Side-chain choices in a minibinder against a dioxygenase beta subunit

The target is the beta subunit of an aromatic-ring-hydroxylating dioxygenase from Psychrobacter.

Target sequence: MSNDIYVSVSAFIDYENDLLDAKQYDQWLPLWQADGVYVVPIDTSDDDYVSRLNYAYDDADMRRMRVARLMSGESVSVESNGGTIRLTSRLRVNETENNIIEARCALLINESRLGVLKQYVANIDYKLVPNGDSFVIKQKVVKLINAEDYLRTISYIL

Starting binder sequence: GLEFLRIFLIVQILEFDENKENKKEEIEIIKKKVKRIKGLSETEKKIIDSVIEFLEEVAKEPELEYSPDLVLDTIFEKN

Folding the sequences together gives this model.
Amino acid sequence: MSNDIYVSVSAFIDYENDLLDAKQYDQWLPLWQADGVYVVPIDTSDDDYVSRLNYAYDDADMRRMRVARLMSGESVSVESNGGTIRLTSRLRVNETENNIIEARCALLINESRLGVLKQYVANIDYKLVPNGDSFVIKQKVVKLINAEDYLRTISYIL
Amino acid sequence: GLEFLRIFLIVQILEFDENKENKKEEIEIIKKKVKRIKGLSETEKKIIDSVIEFLEEVAKEPELEYSPDLVLDTIFEKN
């Protein structure tokens, strides 16, 4: 049982990463539960993100706007958005009593743009809800460790 | 703290600038985000209000050029 859930969660996270690296944001949006929240916190000392200052705290409408901004920039210039490879590792999965699956992993994003590599390094906490043979995202928290280096490009979806 | 507020505001300004079509909607989203934040000092609230007021003026004048860092330096220095 726990091995089956681990494999399923791993496959889901890999699928999300595939979509984001392929810039298929229109397929990324339906991965979310309607009231799900995408969070990139500034302060990681506690988990009360809703009442804190964040780089991002996006409900469904705000996620749609983030996608619109990203797609607008990509239609204008190849130079504004390079290719990315997302790597996740150290996946840990915990089933909870409320039909929520908690997952955590490390994230490394390598972006290549104009011959320059940039790295985004983070720990991710997911709250997933089973949905058929897959999941929907109730919460994704991306805890960046080097955000100050890339403030002007934080509008990415991580 | 004021350092976290500056980081938050820089991000909001940059996202506002990226949306060429719906700047008023970006301002309303910023207001929505700010309403959720607890424990803001009166100084921090004044800084936020000044930034929102500035962005409302930018939304009316699409040709206005500005530096987010210089605008924030000015607003933070006043408060």

All structures here are computed, and every effect comes from scoring a predicted interface rather than from a measurement.

The first design mutates a binder loop, Ile37Met, and the modelled interface deteriorates. Isoleucine rests against target Leu53, and methionine does the same, so the contacts alone do not explain the loss. Perhaps a rigid, branched side chain steadies this loop better than a flexible one. The starting design remains the current lead.

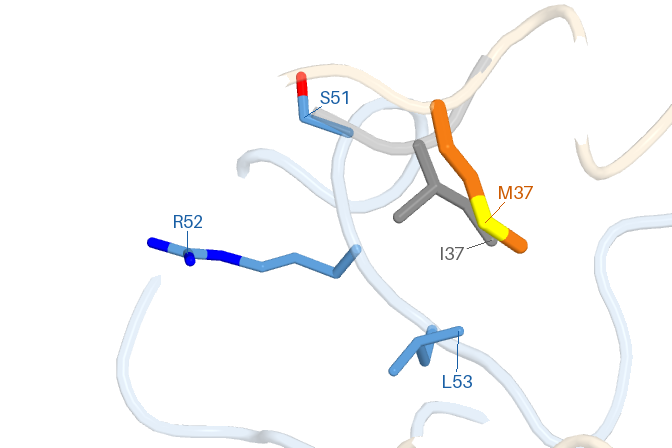
Ile37Met beside target Ser51, Arg52 and Leu53, with the old side chain in gray, the new one in orange and the target's residues in blue. Each close-up shows one of several predicted models, with close polar atoms joined by dashes; the text goes by what most predictions agree on, which may be fewer bonds.

Glu18Gln, in the binder's first helix, gives a predicted gain. Glutamate lies against target Arg69 and hydrogen-bonds to target Ser155, while glutamine keeps only the arginine contact in this model. The reason for the gain is not evident, although a neutral amide may be cheaper to shield from water than a charge with no salt bridge. This design becomes the current lead.

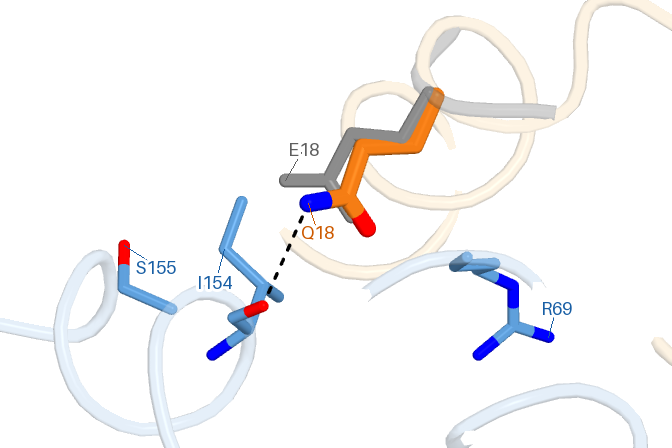
Glu18Gln with target Arg69, Ile154 and Ser155.

With Phe8Tyr, Glu25Ile and Lys32His together, the binder is predicted to bind far more weakly. Tyrosine preserves the first helix's contact with target Leu53. In the second helix, however, Ile25 gives up target Met65, and His32 loses both target Met62 and the salt bridge to target Asp59. Binder Glu26 also leaves Met65. Histidine is shorter than lysine and usually neutral, making it a poor partner for aspartate, but the mutations cannot be judged separately here.

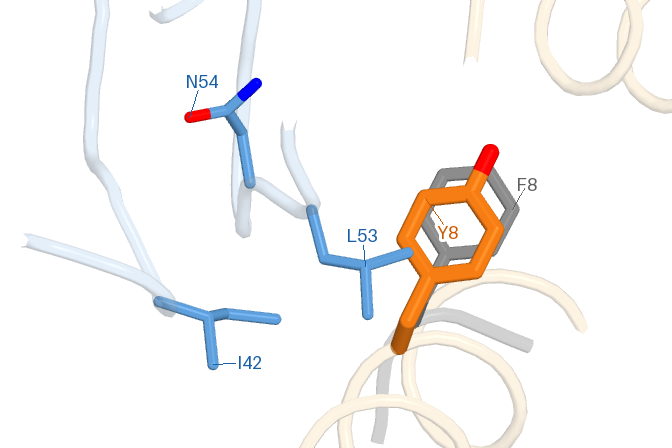
Phe8Tyr with target Ile42, Leu53 and Asn54.

Combining Phe4Trp, Val11Asp and Ile37Gln brings a large predicted loss. In the current lead, Phe4 touches target Ile42 and Asp43, Val11 meets target Tyr55 and Tyr150, and Ile37 meets target Leu53. The variant cannot be placed reliably, so its contacts are unknown. Burying aspartate against aromatic rings is a plausible cost, though the other mutations may contribute.

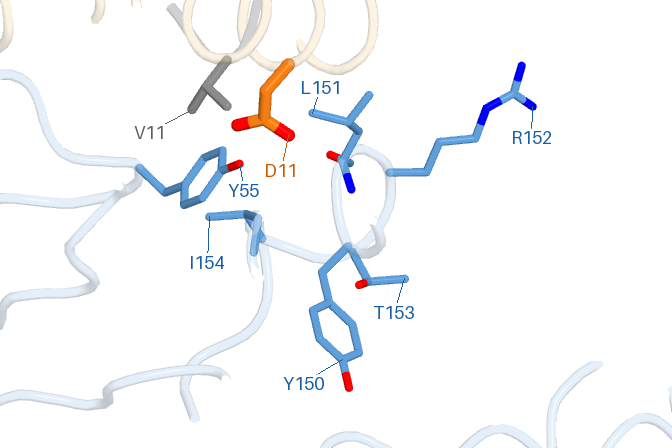
Val11Asp with target Tyr55 and the stretch from Tyr150 to Ile154.

Lys33Tyr alone makes the design far inferior by the score. The lysine, in the second helix, lies against target Met62, whereas the tyrosine variant has no dependable modelled pose. A broad, rigid ring may not fit where a slender chain does, but there are no new contacts against which to check that idea.

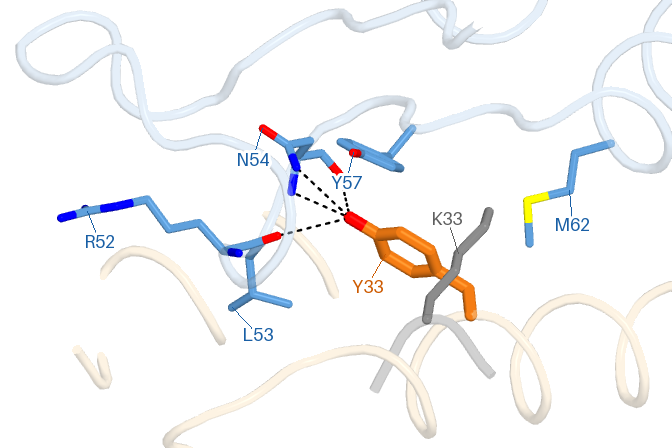
Lys33Tyr with target Arg52, Leu53, Asn54, Tyr57 and Met62.

Next come Phe4Lys, Ile10Leu and Val11Thr, all in the first helix, and the modelled interface improves. Lys4 keeps phenylalanine's contacts with target Ile42 and Asp43 and adds a salt bridge to the aspartate. Lysine suits such a mixed surface because it has a hydrocarbon stem and a charged tip. Residue 10 shifts from target Tyr150 to Leu151, Thr11 keeps target Tyr55 but releases Tyr150, and binder Leu14 loses target Ile154. The salt bridge is an appealing explanation, but it is not tested alone. All three mutations enter the current lead.

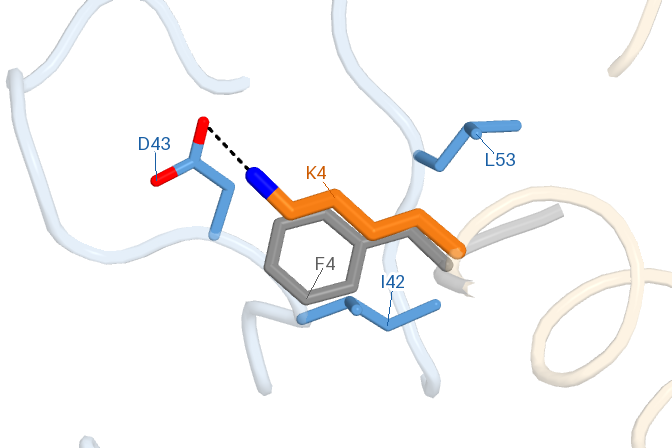
Phe4Lys with target Ile42, Asp43 and Leu53.

The design carrying Leu5Asp, Phe8Met and Glu15Ser is expected to be a much weaker binder. Before the change, Leu5 and Phe8 cover target Leu53, and Glu15 forms salt bridges with target Arg66 and Arg69. Afterwards, no trustworthy pose emerges. Putting a charge beside a hydrophobic patch and shortening the side chain that reaches the arginines could both be costly.

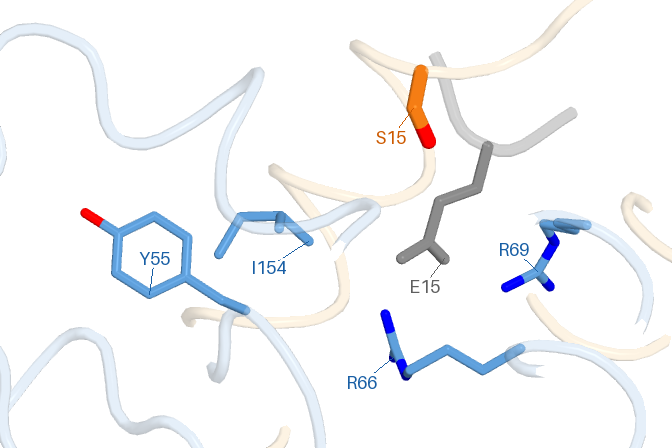
Glu15Ser, with the variant laid onto the earlier design's pose, beside target Tyr55, Arg66, Arg69 and Ile154.

Glu25Gln leaves the predicted binding essentially unchanged. Both side chains lie along target Met65, suggesting that length matters more than charge here. Elsewhere, binder Thr11 and Leu14 gain target Ile154, while binder Leu5 leaves target Leu53 and binder Arg36 loses its hydrogen bond to the backbone of target Tyr57. The current lead keeps glutamate.

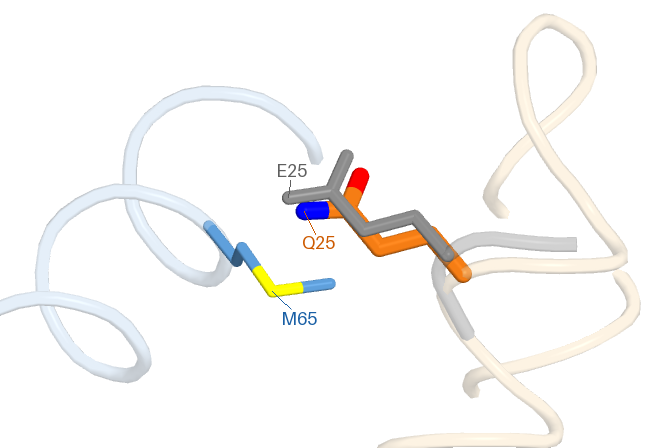
Glu25Gln with target Met65.

A large predicted loss follows Thr11Met, Glu26Arg and Lys32Gln. Methionine trades target Tyr55 for Leu151 and Ile154. Residue 26 loses target Met65 and its salt bridge to target Arg69, and residue 32 loses target Met62 and its bridge to target Asp59. Several neighbouring contacts also lapse, although binder Gln18 gains a hydrogen bond to Arg69. The second helix has surrendered its charge pairing, a likely cause, but the methionine may share responsibility.

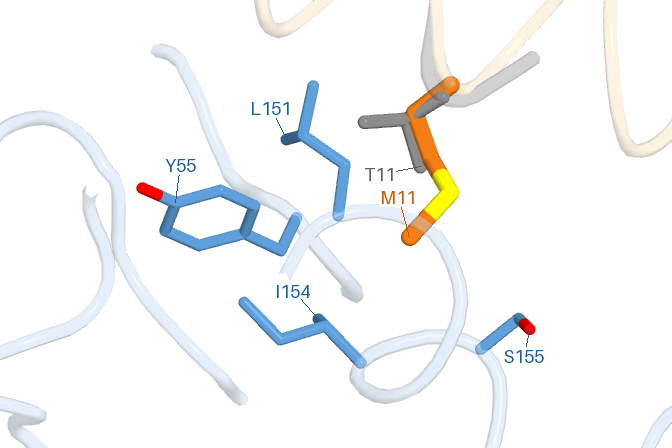
Thr11Met with target Tyr55, Leu151, Ile154 and Ser155.

Lys4Gln, Ile7Thr and Gln18Asn together make the modelled interface deteriorate sharply. Gln4 still touches target Ile42 and Asp43 but cannot form the salt bridge. Thr7 retains target Ile42 and Tyr55 and adds Tyr150, though it offers them a smaller, more polar surface than isoleucine. The shorter Asn18 only grazes target Arg69, Ser72 and Ser155. Much of the contact pattern survives, which suggests that the chemistry of a contact matters as much as its presence.

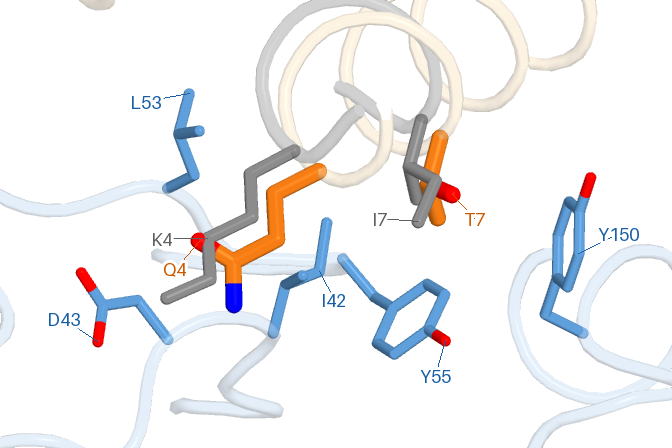
Ile7Thr and Lys4Gln with target Ile42, Asp43, Leu53, Tyr55 and Tyr150.

Glu61Asn is about level with the current lead by the score. Neither side chain at this binder loop position makes a lasting contact with the target, so little effect is to be expected. The mutation is not kept.

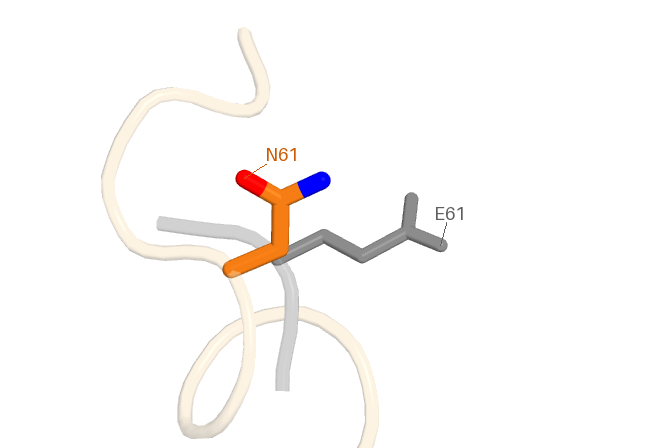
Glu61Asn, with no target residue close enough to be drawn.

With Ile37Lys, the design is predicted to bind more weakly. Lysine keeps the contact with target Leu53 and also reaches target Arg52, where its positive charge may be unwelcome. Charge cannot account for the earlier methionine result, however. The loss of isoleucine's compact, branched shape is an inference that fits both.

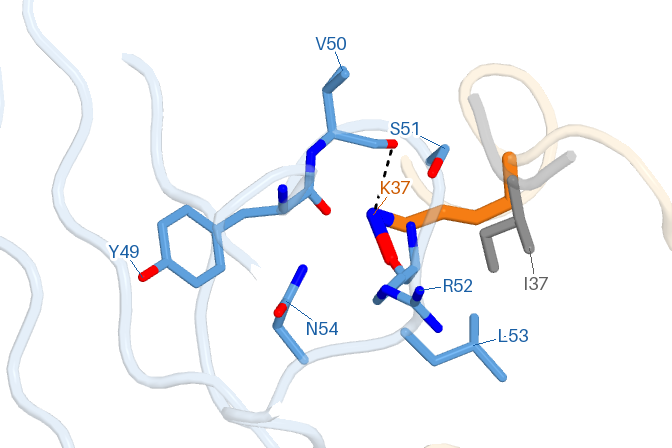
Ile37Lys with the target stretch from Tyr49 to Asn54.

The combination of Ile7Leu, Glu15Tyr and Arg36Lys is expected to make a stronger binder. Tyr15 gives up glutamate's salt bridges to target Arg66 and Arg69, but lies against both arginines and target Ile154, and hydrogen-bonds to Arg66 and the backbone of target Tyr55. An aromatic ring suits arginine's flat, charged end, while the hydroxyl can satisfy nearby polar groups. Leu7 keeps target Ile42 and exchanges Tyr55 for Glu148. Lys36 keeps target Val50 but loses Tyr57, including the backbone hydrogen bond. Tyrosine looks the likeliest contributor, though it is not isolated. This design becomes the current lead.

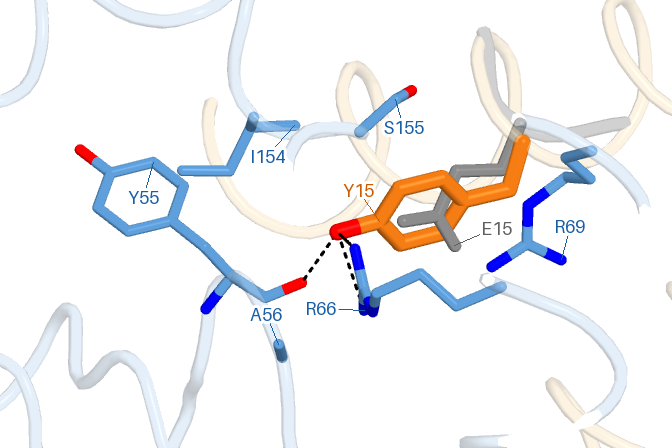
Glu15Tyr with target Tyr55, Ala56, Arg66, Arg69, Ile154 and Ser155.

Leu10Met, Tyr15Ile and Glu26Thr yield a design that is inferior by the score. Met10 reaches target Tyr150, where leucine only brushed Leu151. Ile15 retains target Ile154 but loses the arginine contacts and tyrosine's hydrogen bonds, which a purely hydrocarbon side chain cannot make. The short Thr26 holds neither target Met65 nor Arg69, and binder Lys32 loses its bridge to target Asp59. The added hydrophobic contact apparently fails to repay these losses.

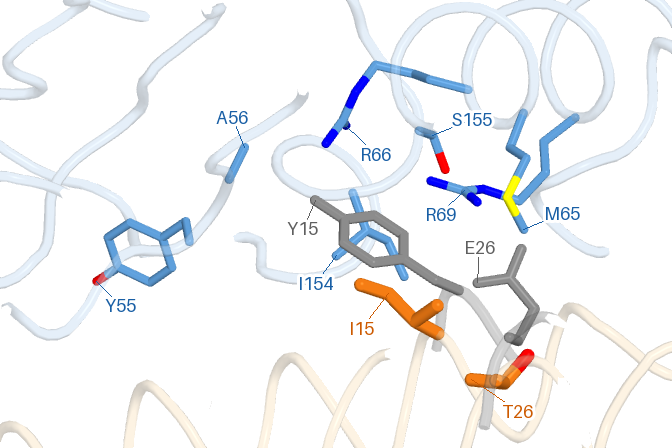
Tyr15Ile and Glu26Thr with target Tyr55, Ala56, Met65, Arg66, Arg69, Ile154 and Ser155.

When Leu7Tyr, Glu25Pro and Glu26Arg are introduced, the predicted loss is large. Tyr7 leaves target Ile42 and lies against Glu148 and Leu151. Pro25 loses target Met65 and, lacking a backbone amide hydrogen, may disturb the second helix. Arg26 puts a positive charge close to target Arg69, replacing attraction with repulsion. The salt bridges from binder Lys4 and Lys32 also disappear, so the damage extends beyond the mutated sites.

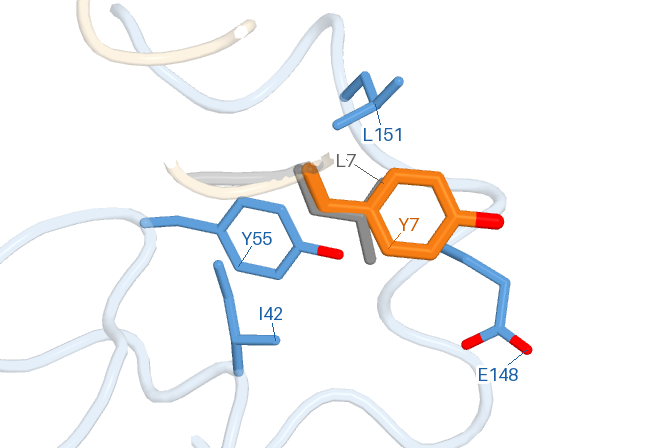
Leu7Tyr with target Ile42, Tyr55, Glu148 and Leu151.

On its own, Glu26Lys is predicted to bind far more weakly than the current lead. Glutamate touches target Met65 and pairs with target Arg69, while lysine finds no stable partner. Binder Lys4 loses its salt bridge and binder Tyr15 its hydrogen bonds, and new contacts elsewhere, including Tyr15 with target Met62, do not compensate. This single mutation supports the inference that position 26 needs a negative charge facing Arg69, consistent with the losses in the arginine and threonine designs.

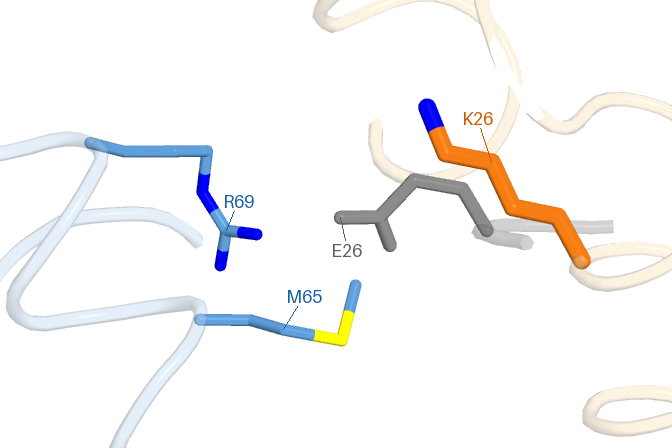
Glu26Lys with target Met65 and Arg69.

The best design overall carries Phe4Lys, Ile7Leu, Ile10Leu, Val11Thr, Glu15Tyr, Gln at position 18 from Glu18Gln, and Arg36Lys. Its interface is modelled with confidence, and it is predicted to bind far more tightly than the starting design.

Final binder sequence: GLEKLRLFLLTQILYFDQNKENKKEEIEIIKKKVKKIKGLSETEKKIIDSVIEFLEEVAKEPELEYSPDLVLDTIFEKN

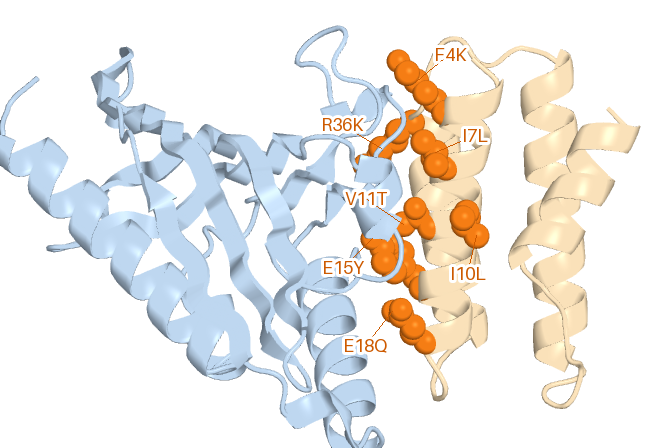
The whole final complex, with the target in pale blue, the binder in pale orange and the side chains that differ from the start as orange spheres.

The predictions favor a binder that combines hydrophobic contact with well-placed charges. Along the first helix, they favor lysine at 4 for target Asp43, an aliphatic residue at 7 for target Ile42, phenylalanine at 8 for target Leu53, and a small, uncharged residue at 11 for target Tyr55. Tyrosine at 15 and glutamine at 18 suit the region around target Arg66 and Arg69. Except for glutamine, these preferences come from grouped mutations and are less certain individually.

Along the second helix, the predictions favor glutamate at 26 for target Arg69 and lysine at 32 for target Asp59, with glutamate or glutamine at 25 and a slender lysine at 33 covering target Met65 and Met62. Isoleucine is preferred in the loop at 37. Binder Ile29 against the methionines, Lys38 with its backbone hydrogen bond to target Ser51, and Asp69 paired with target Arg152 also carry the interface, but are untested. The clearest things to avoid are a positive charge at 26, tyrosine at 33, and methionine or lysine at 37. More tentatively, the predictions disfavor aspartate against the hydrophobic patches and proline within the second helix.